Mutating a minibinder against oxidized purine nucleoside triphosphate hydrolase

Target sequence: MNNPTSLADIDWDNWQPTTHATLLFVIQDGKILLIRKKRGLGMGKINGPGGKLDPGETLEQCASRELQEELLITPGALTYHGDNLFQFVDGLAMHVHIYTTNEYTGTPTETDEAEPLWFDLDKIPYEEMWEDDYLWIPMMLEGKDFTGRFLFDNSKMLDYALEEKVRKDHMRKENL

Starting binder: SEEEIKRNMRLAALMLKSLIEIAEKYPEDQERALELARRLKEAGPNVDQELLDEAHDFLADFII

Here is the predicted structure of the unmutated complex.
């Protein structure tokens, strides 16, 4: 009945999310499009575009809708890179799915929800982001698939594990 | 079960702390945060999964 302090305190085999969400990073011309969220995050955190699934949405529909709502752009084809399982001490359990795209239509535009920010890939401002981002974003940028497991107490990361995943189709393609 | 009630009350207490911090830090979310906090406190041992889910859904907006 004590608060968890490490991954070992979580039953990952039976883990069930309370929330599903997506993040979708536009990567183009050696730059990545991030946002400063204006609601609830006006205290300075930078994040990827994204949000919670609406009822009935697929993951790709959610990723596309959130990019459209936050920045008024429409993504091209999406590439899946993996997932992160976030357990919070207060019981919140978020399953976040990670996508990239290298194409979009429209012009990234500040909205009531978000301010668009472009960064060079070697200048991603991790110190202004959630504490886990510096662990898995480099893997995403290398084109690796991954699964992360994280324990948070509010904004503080207490523990983590990060695994690179090798997809069978991707592995076979590279070996051919 | 008695174990489920204890777990739900422990989670509710942690969420109360988070909701109060949000209410102090984000004026535009204060009313909703305090309303959820009041309901969690008033429910006590009767707090059910529906109320926990509602509070978690609100708190998720401040993370993603």
């Amino acid at each position: 009945m004590n608060n968890p302090t490490s991954l070992a305190d979580i039953d990952w085999d039976n883990w069930q999310p309370t929330t599903h969400a997506t993040l979708l990073f536009v990567i183009q011309d050696g730059k990545i499009l991030l946002i400063r969220k204006k609601r609830g995050l006006g205290m300075g955190k930078i994040n990827g575009p994204g949000g919670k699934l609406d009822p009935g949405e697929t993951l790709e529909q959610c990723a596309s809708r959130e990019l459209q709502e936050e920045l008024l752009i429409t993504p091209g084809a999406l590439t899946y890179h993996g997932d992160n399982l976030f357990q919070f001490v207060d019981g919140l359990a978020m399953h976040v799915h990670i996508y990239t795209t290298n194409e979009y239509t429209g012009t990234p535009t500040e909205t009531d929800e978000a301010e668009p920010l472009w960064f060079d890939l070697d200048k991603i401002p991790y110190e202004e982001m959630w504490e886990d981002d510096y662990l898995w974003i480099p893997m995403m940028l290398e084109g690796k698939d991954f699964t992360g497991r994280f324990l948070f107490d509010n904004s503080k990361m207490l523990d983590y594990a990060l695994e690179e995943k090798v997809r069978k189709d991707h592995m076979r393609k590279e070996n051919l | 079960s008695e174990e489920e009630i204890k777990r739900n009350m422990r989670l509710a207490a942690l969420m109360l702390k988070s909701l109060i911090e949000i209410a102090e830090k984000y004026p535009e979310d204060q009313e909703r945060a305090l309303e959820l906090a009041r309901r969690l406190k008033e429910a006590g041992p009767n707090v059910d999964q529906e109320l926990l889910d509602e509070a978690h859904d609100f708190l998720a907006d401040f993370i993603i």

All structures and binding outcomes described here came from a model, and none was measured.

Step 1. Y26->F + F62->L left predicted binding essentially unchanged, and the starting design remained the incumbent. Binder Y26, in a loop, had hydrogen-bonded to the backbone of target G40. Phenylalanine lost that bond but still lay against G40 and M43, adding L41. In helix 3, L62 kept the G40 contact and made backbone hydrogen bonds to target L41 and G42, while binder A60 lost target L92. Gains and losses may have cancelled.

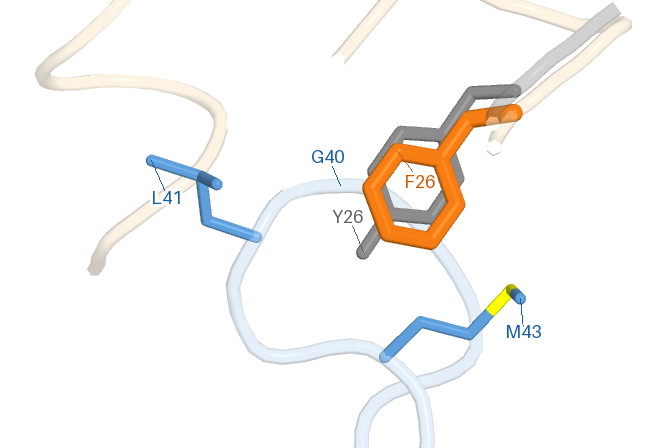
Y26->F near target G40, L41 and M43, with the old side chain gray, the new one orange and target residues blue. Here and below, any dashes link polar atoms that lie close in one sampled model; the text counts only contacts that most of the models share.

Step 2. H56->R + I63->F came out far behind in the prediction. In helix 3, binder H56 had hydrogen-bonded to the backbone of target D90 and L92, and I63 had nestled against target F88, M94 and W130. Both replacements are larger and may not have fitted, but the model could not place this binder reliably, so the cause stayed uncertain.

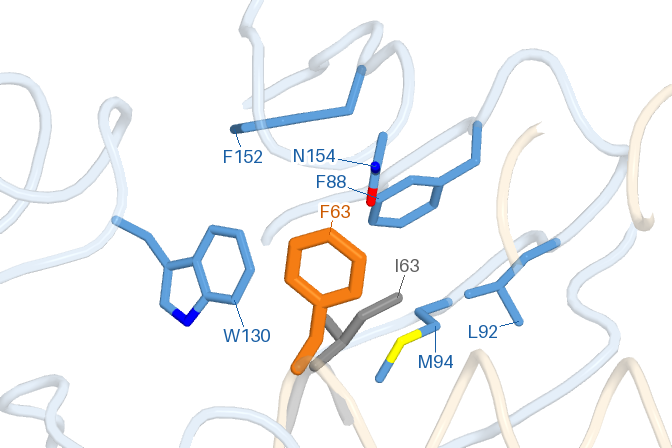
I63->F with target F88, L92, M94 and W130.

Step 3. With K25->Q + Y26->N + P45->E, predicted affinity rose, and this became the incumbent. Binder N26 kept the hydrogen bond to the target G40 backbone without tyrosine's ring, and Q25 brushed the target's G40 to M43 loop, where lysine had made no steady contact. Position 45 stayed off the interface. Binder F62 gained target R39, while S18 lost its bond to target N154. Small, neutral amides may suit this glycine-rich loop, though no single mutation could be credited.

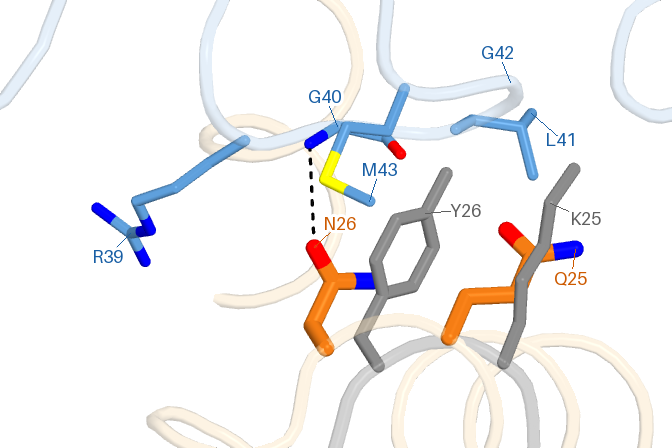
Y26->N and K25->Q beside target R39, G40, L41, G42 and M43.

Step 4. E21->H + H56->Y + I64->N was predicted to impair binding severely. The binder shifted to a different pose, with H21 at target L158 and D159, Y56 at Y134, L135 and P138, and N64 at E163 and E164. Its terminal I64 had previously sat among target A21, L23, G51 and M94, a nonpolar setting that probably suits an amide poorly. The original hydrogen bonds of binder E21 and H56 were gone as well.

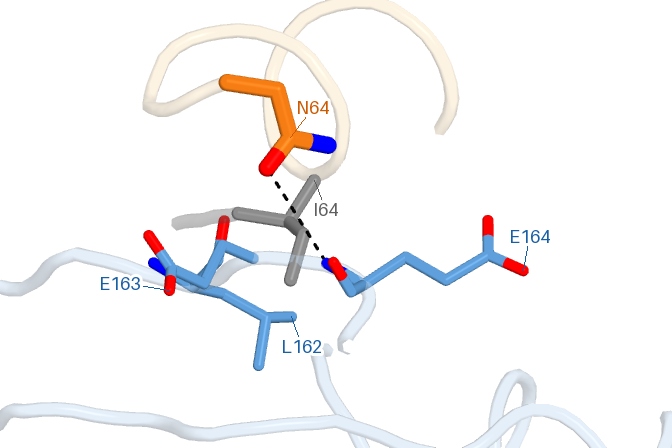
I64->N near target L162, E163 and E164, with the old binder laid onto the new pose.

Step 5. Predicted binding was much weaker with H56->M + D61->Q. Binder M56 rested on target T18, G91 and L92, but methionine cannot reproduce histidine's hydrogen bonds to the backbone. Neutral Q61 only grazed target K52, with which aspartate had formed a salt bridge. A new contact between binder I63 and target L41 apparently could not offset these polar losses.

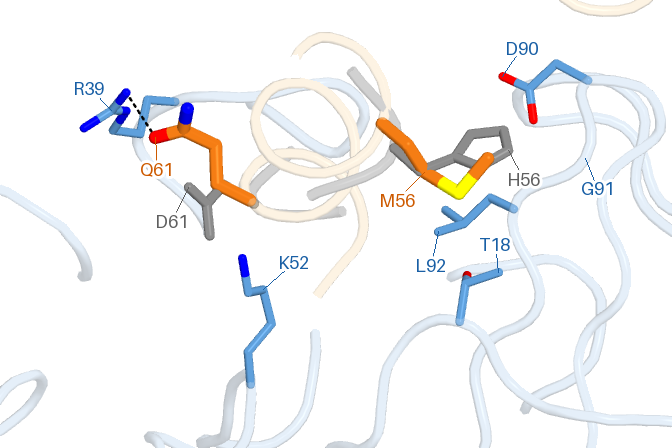
H56->M and D61->Q with target T18, K52, D90, G91 and L92.

Step 6. For E3->K + A60->G, predicted affinity fell sharply. Binder E3 had only skimmed target M1, and lysine found no steady partner. A60 had fitted against target T19 and K52, whereas glycine made just faint contacts. Removing the methyl group may have loosened both the interface and helix 3, though the charge reversal could also have contributed.

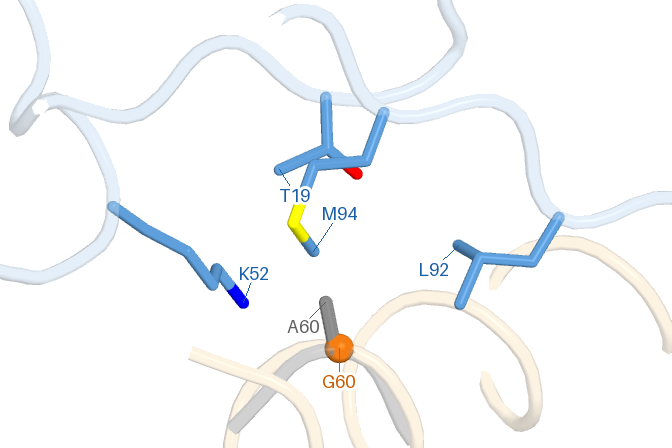
A60->G near target T19, K52, L92 and M94.

Step 7. L14->G + L51->V came out behind in the prediction. Binder L14, in helix 1, had covered target V89 and D90, and glycine retained only a trace of the D90 contact. Position 51 had no steady target contact in either form. Lost nonpolar packing was a plausible cause, although both new residues also favor helices less than leucine does.

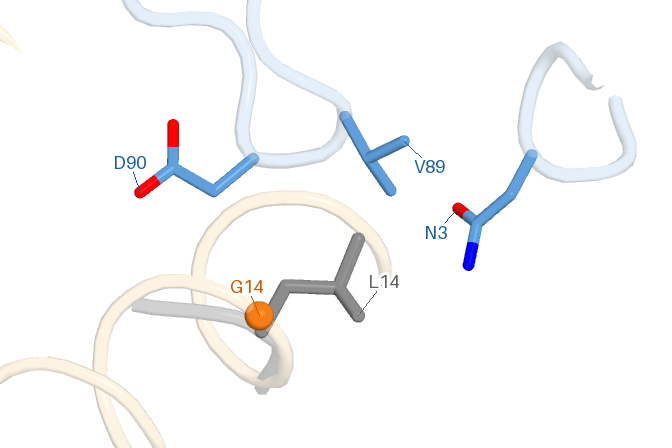
L14->G with target N3, V89 and D90.

Step 8. Predicted binding was greatly reduced by E3->K + H56->F + D61->E. Binder F56 laid a ring against target T18, G91 and L92 but made no hydrogen bonds. E61 kept the negative charge yet lost the salt bridge to target K52, suggesting that side-chain length matters there too. K3 again lacked a steady partner, and a new bond from binder S18 to target D90 did not rescue the design.

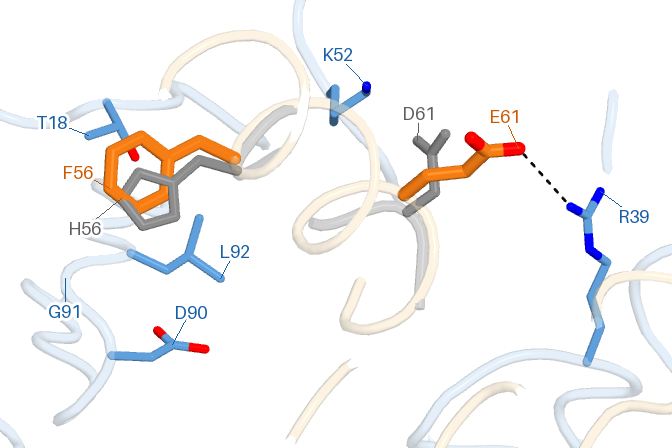
H56->F and D61->E beside target T18, K52, D90, G91 and L92.

Step 9. D57->V + L59->M + I63->Y fell far behind the incumbent in the prediction. No trustworthy pose emerged, so the new contacts were unknown. Valine removed the charge that paired binder D57 with target K52, and tyrosine brought a large, polar-tipped ring to the hydrophobic site of I63. Either could have been costly. Binder L59 had only brushed target D90.

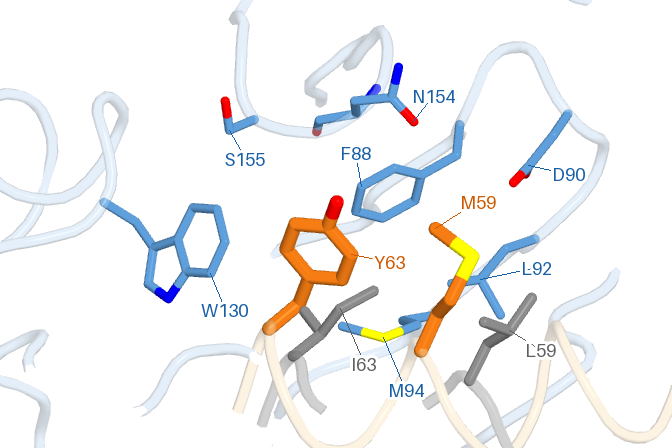
I63->Y and L59->M with target F88, D90, L92, M94 and W130.

Step 10. R10->L + N26->R + I63->L made predicted binding much weaker. Again the model settled on no reliable arrangement. The mutations replaced binder R10 and N26, which had hydrogen-bonded to target N3 and G40, and changed the branching at position 63. Even leucine might fit that site poorly, but the other two mutations prevented a firm conclusion.

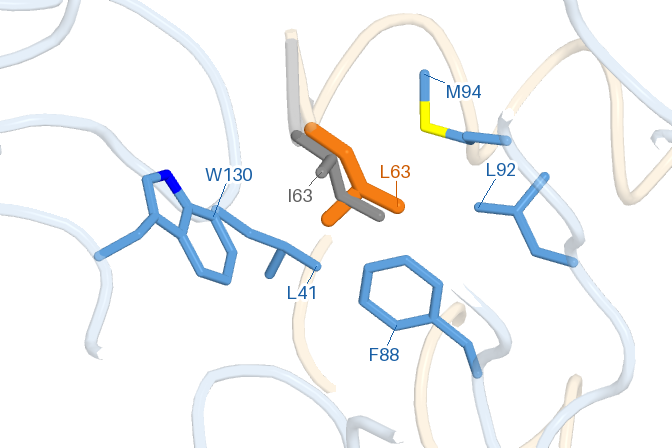
I63->L among target L41, F88, L92, M94 and W130.

Step 11. Predicted affinity dropped steeply with R10->K + A60->L. The binder's placement was too uncertain to read contacts from. Lysine kept the charge of binder R10 but not its reach or hydrogen-bonding geometry, and leucine added bulk where A60 had met target T19 and K52. Together with step 6, this hinted at an alanine-sized space.

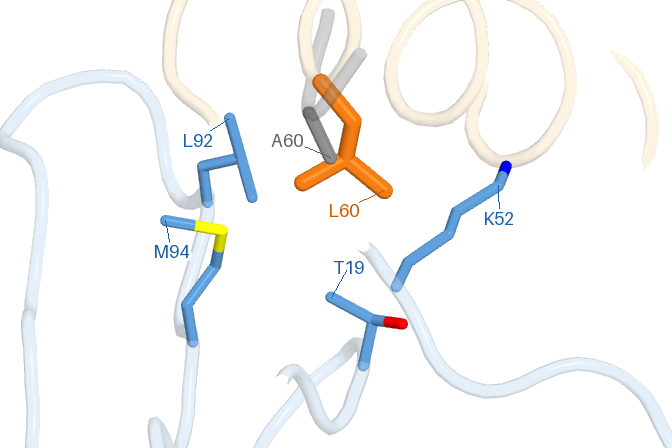
A60->L beside target T19, K52, L92 and M94.

Step 12. H56->V + D61->Y was predicted to impair binding heavily. Binder V56 reached only target T18, giving up the backbone bonds and the packing at G91 and L92. Y61 leaned on and hydrogen-bonded to target R39 instead of pairing with K52, and binder L11 lost target D90. The new contacts, including a few elsewhere, seemed poor substitutes for the original polar ones.

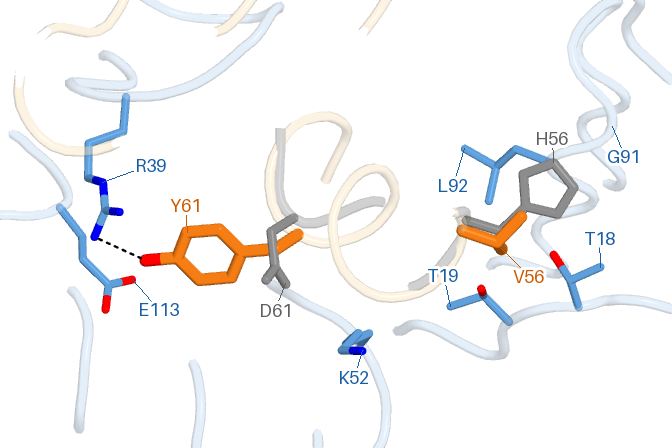
H56->V and D61->Y with target T18, R39, K52, G91 and L92.

Step 13. With R10->E + N26->D, predicted binding was far weaker. Binder E10 lost arginine's hydrogen bond to target N3 and only skimmed M1 and N2. D26 kept the bond to the target G40 backbone. The visible loss was therefore at position 10, although the more negative charge from both mutations may have mattered too.

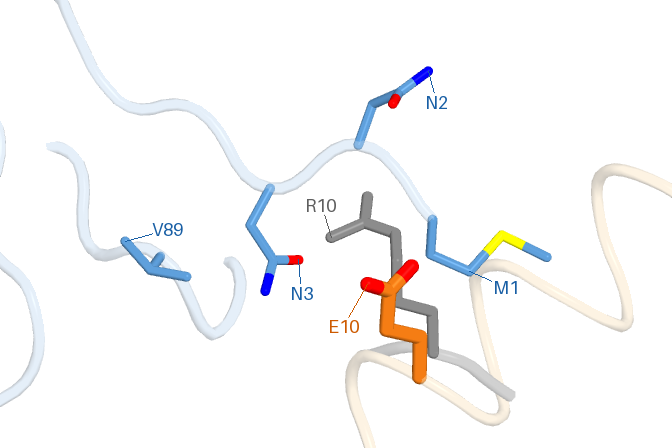
R10->E near target M1, N2, N3 and V89.

Step 14. Q25->N + L59->I was predicted to improve binding, and it became the incumbent. At the end of helix 1, the shorter binder N25 settled against target G42, where glutamine had only brushed the loop. I59 lightly touched target L92 as well as D90. A snugger fit was a possible reason, but these small changes did not reveal which mutation helped.

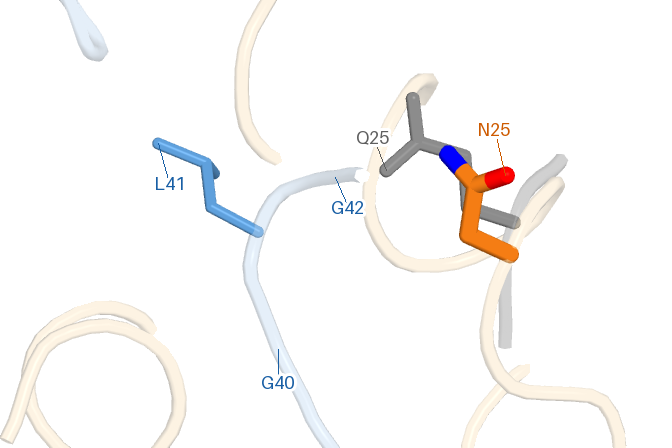
Q25->N beside target G40, L41 and G42.

Step 15. N26->E + D57->W came out far behind in the prediction. Binder E26 preserved the bond to target G40 and added contact with R39. W57 lay against target T19 and K52 and kept its backbone hydrogen bond to K52, but the salt bridge was gone. Binder E21 also lost its bond to target N154. Extra packing apparently could not replace these polar links.

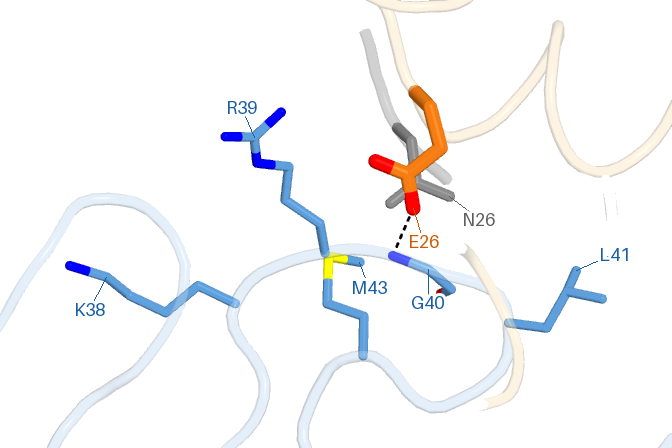
N26->E with target K38, R39, G40, L41 and M43.

Step 16. Predicted affinity fell a long way with H56->L + D61->Q. Binder L56 still contacted target G91 and L92 without bonding to the backbone, and Q61 merely grazed target R39 and K52. Binder I63 and I64 picked up target L92 and V96, respectively. As in step 5, added hydrophobic contact did not seem to repay the lost hydrogen bonds and salt bridge.

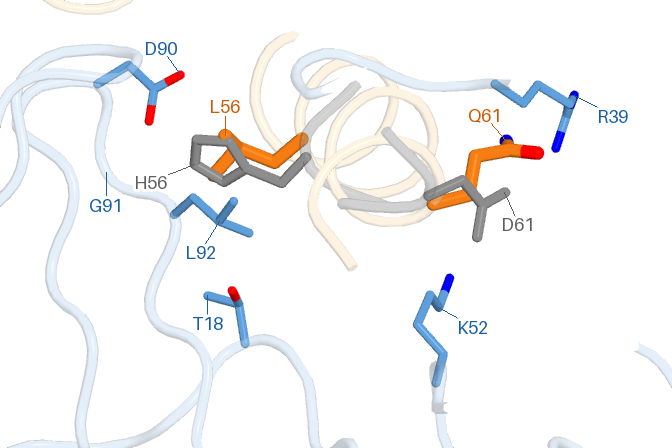
H56->L and D61->Q near target R39, K52, D90, G91 and L92.

Step 17. L11->K + H56->R greatly reduced predicted binding. Binder K11 hardly reached target D90, against which leucine had packed, and formed no salt bridge despite the opposite charge. R56 hydrogen-bonded to target T18 rather than the D90 and L92 backbone, and binder R10 lost its bond to target N3. This suggested that position 56 needs the right geometry as well as a hydrogen-bond donor.

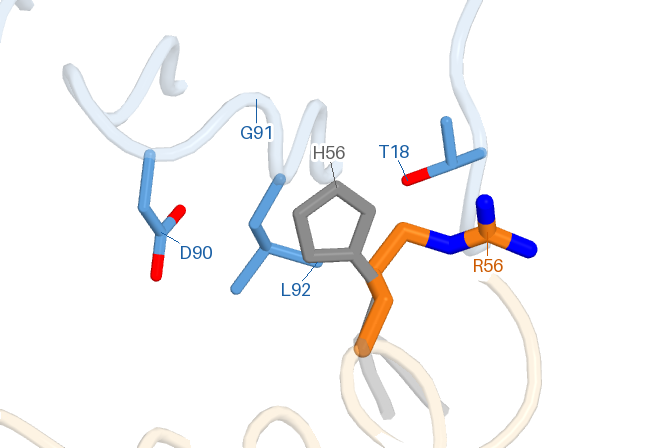
H56->R with target T18, D90, G91 and L92.

Step 18. Predicted binding was stronger with K17->P + S18->T, which became the incumbent. Binder S18 had made only faint contacts, whereas threonine packed against target L41 and hydrogen-bonded to N154, plausibly using its methyl for one and its hydroxyl for the other. Binder I64 also gained target V96. Position 17 made no steady target contact, and proline usually strains a helix, so its contribution was unclear.

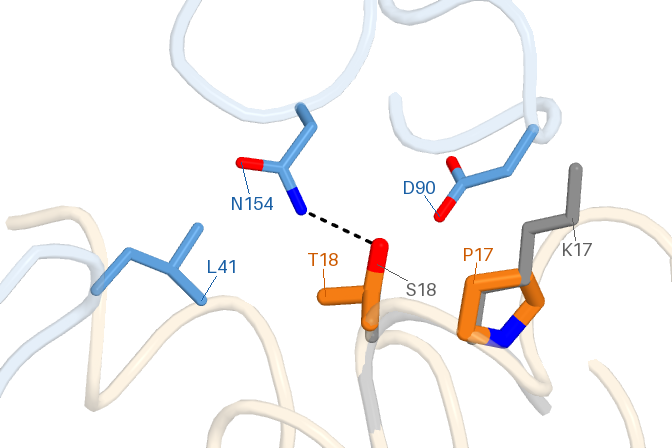
S18->T and K17->P with target L41, D90 and N154.

The design from step 18 was the best overall, with much stronger predicted binding than the start and a confidently modelled interface. It carried K17->P + S18->T + K25->N + Y26->N + P45->E + L59->I.

Final binder: SEEEIKRNMRLAALMLPTLIEIAENNPEDQERALELARRLKEAGENVDQELLDEAHDFIADFII

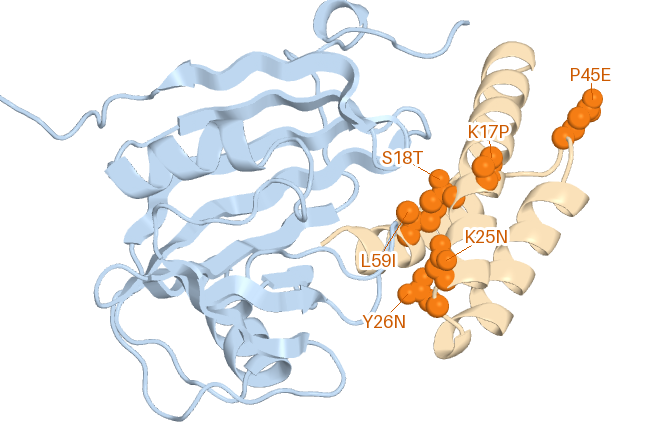
The final complex, with the target pale blue, the binder pale orange and side chains that differ from the start as orange spheres.

The predictions favored keeping the binder's C-terminal anchor: histidine at 56 for the target's D90 and L92 backbone, aspartates at 57 and 61 for target K52, alanine at 60, and isoleucines at 63 and 64 for the hydrophobic surface around target L23, F88, M94 and W130. They also favored keeping binder R10 for target N3, and leucines at 11 and 14 over target V89 to G91. Binder D29, never mutated, paired with target R39.

Predicted gains came with modest changes near the target's G40 to M43 loop and N154, where the best design had small polar side chains: threonine at 18 and asparagines at 25 and 26. The predictions argued against trading hydrogen bonds or salt bridges for bulk, replacing contacting side chains with glycine, enlarging positions 60 and 63, or making 64 polar. Because every step combined mutations, these preferences were inferences from patterns across designs.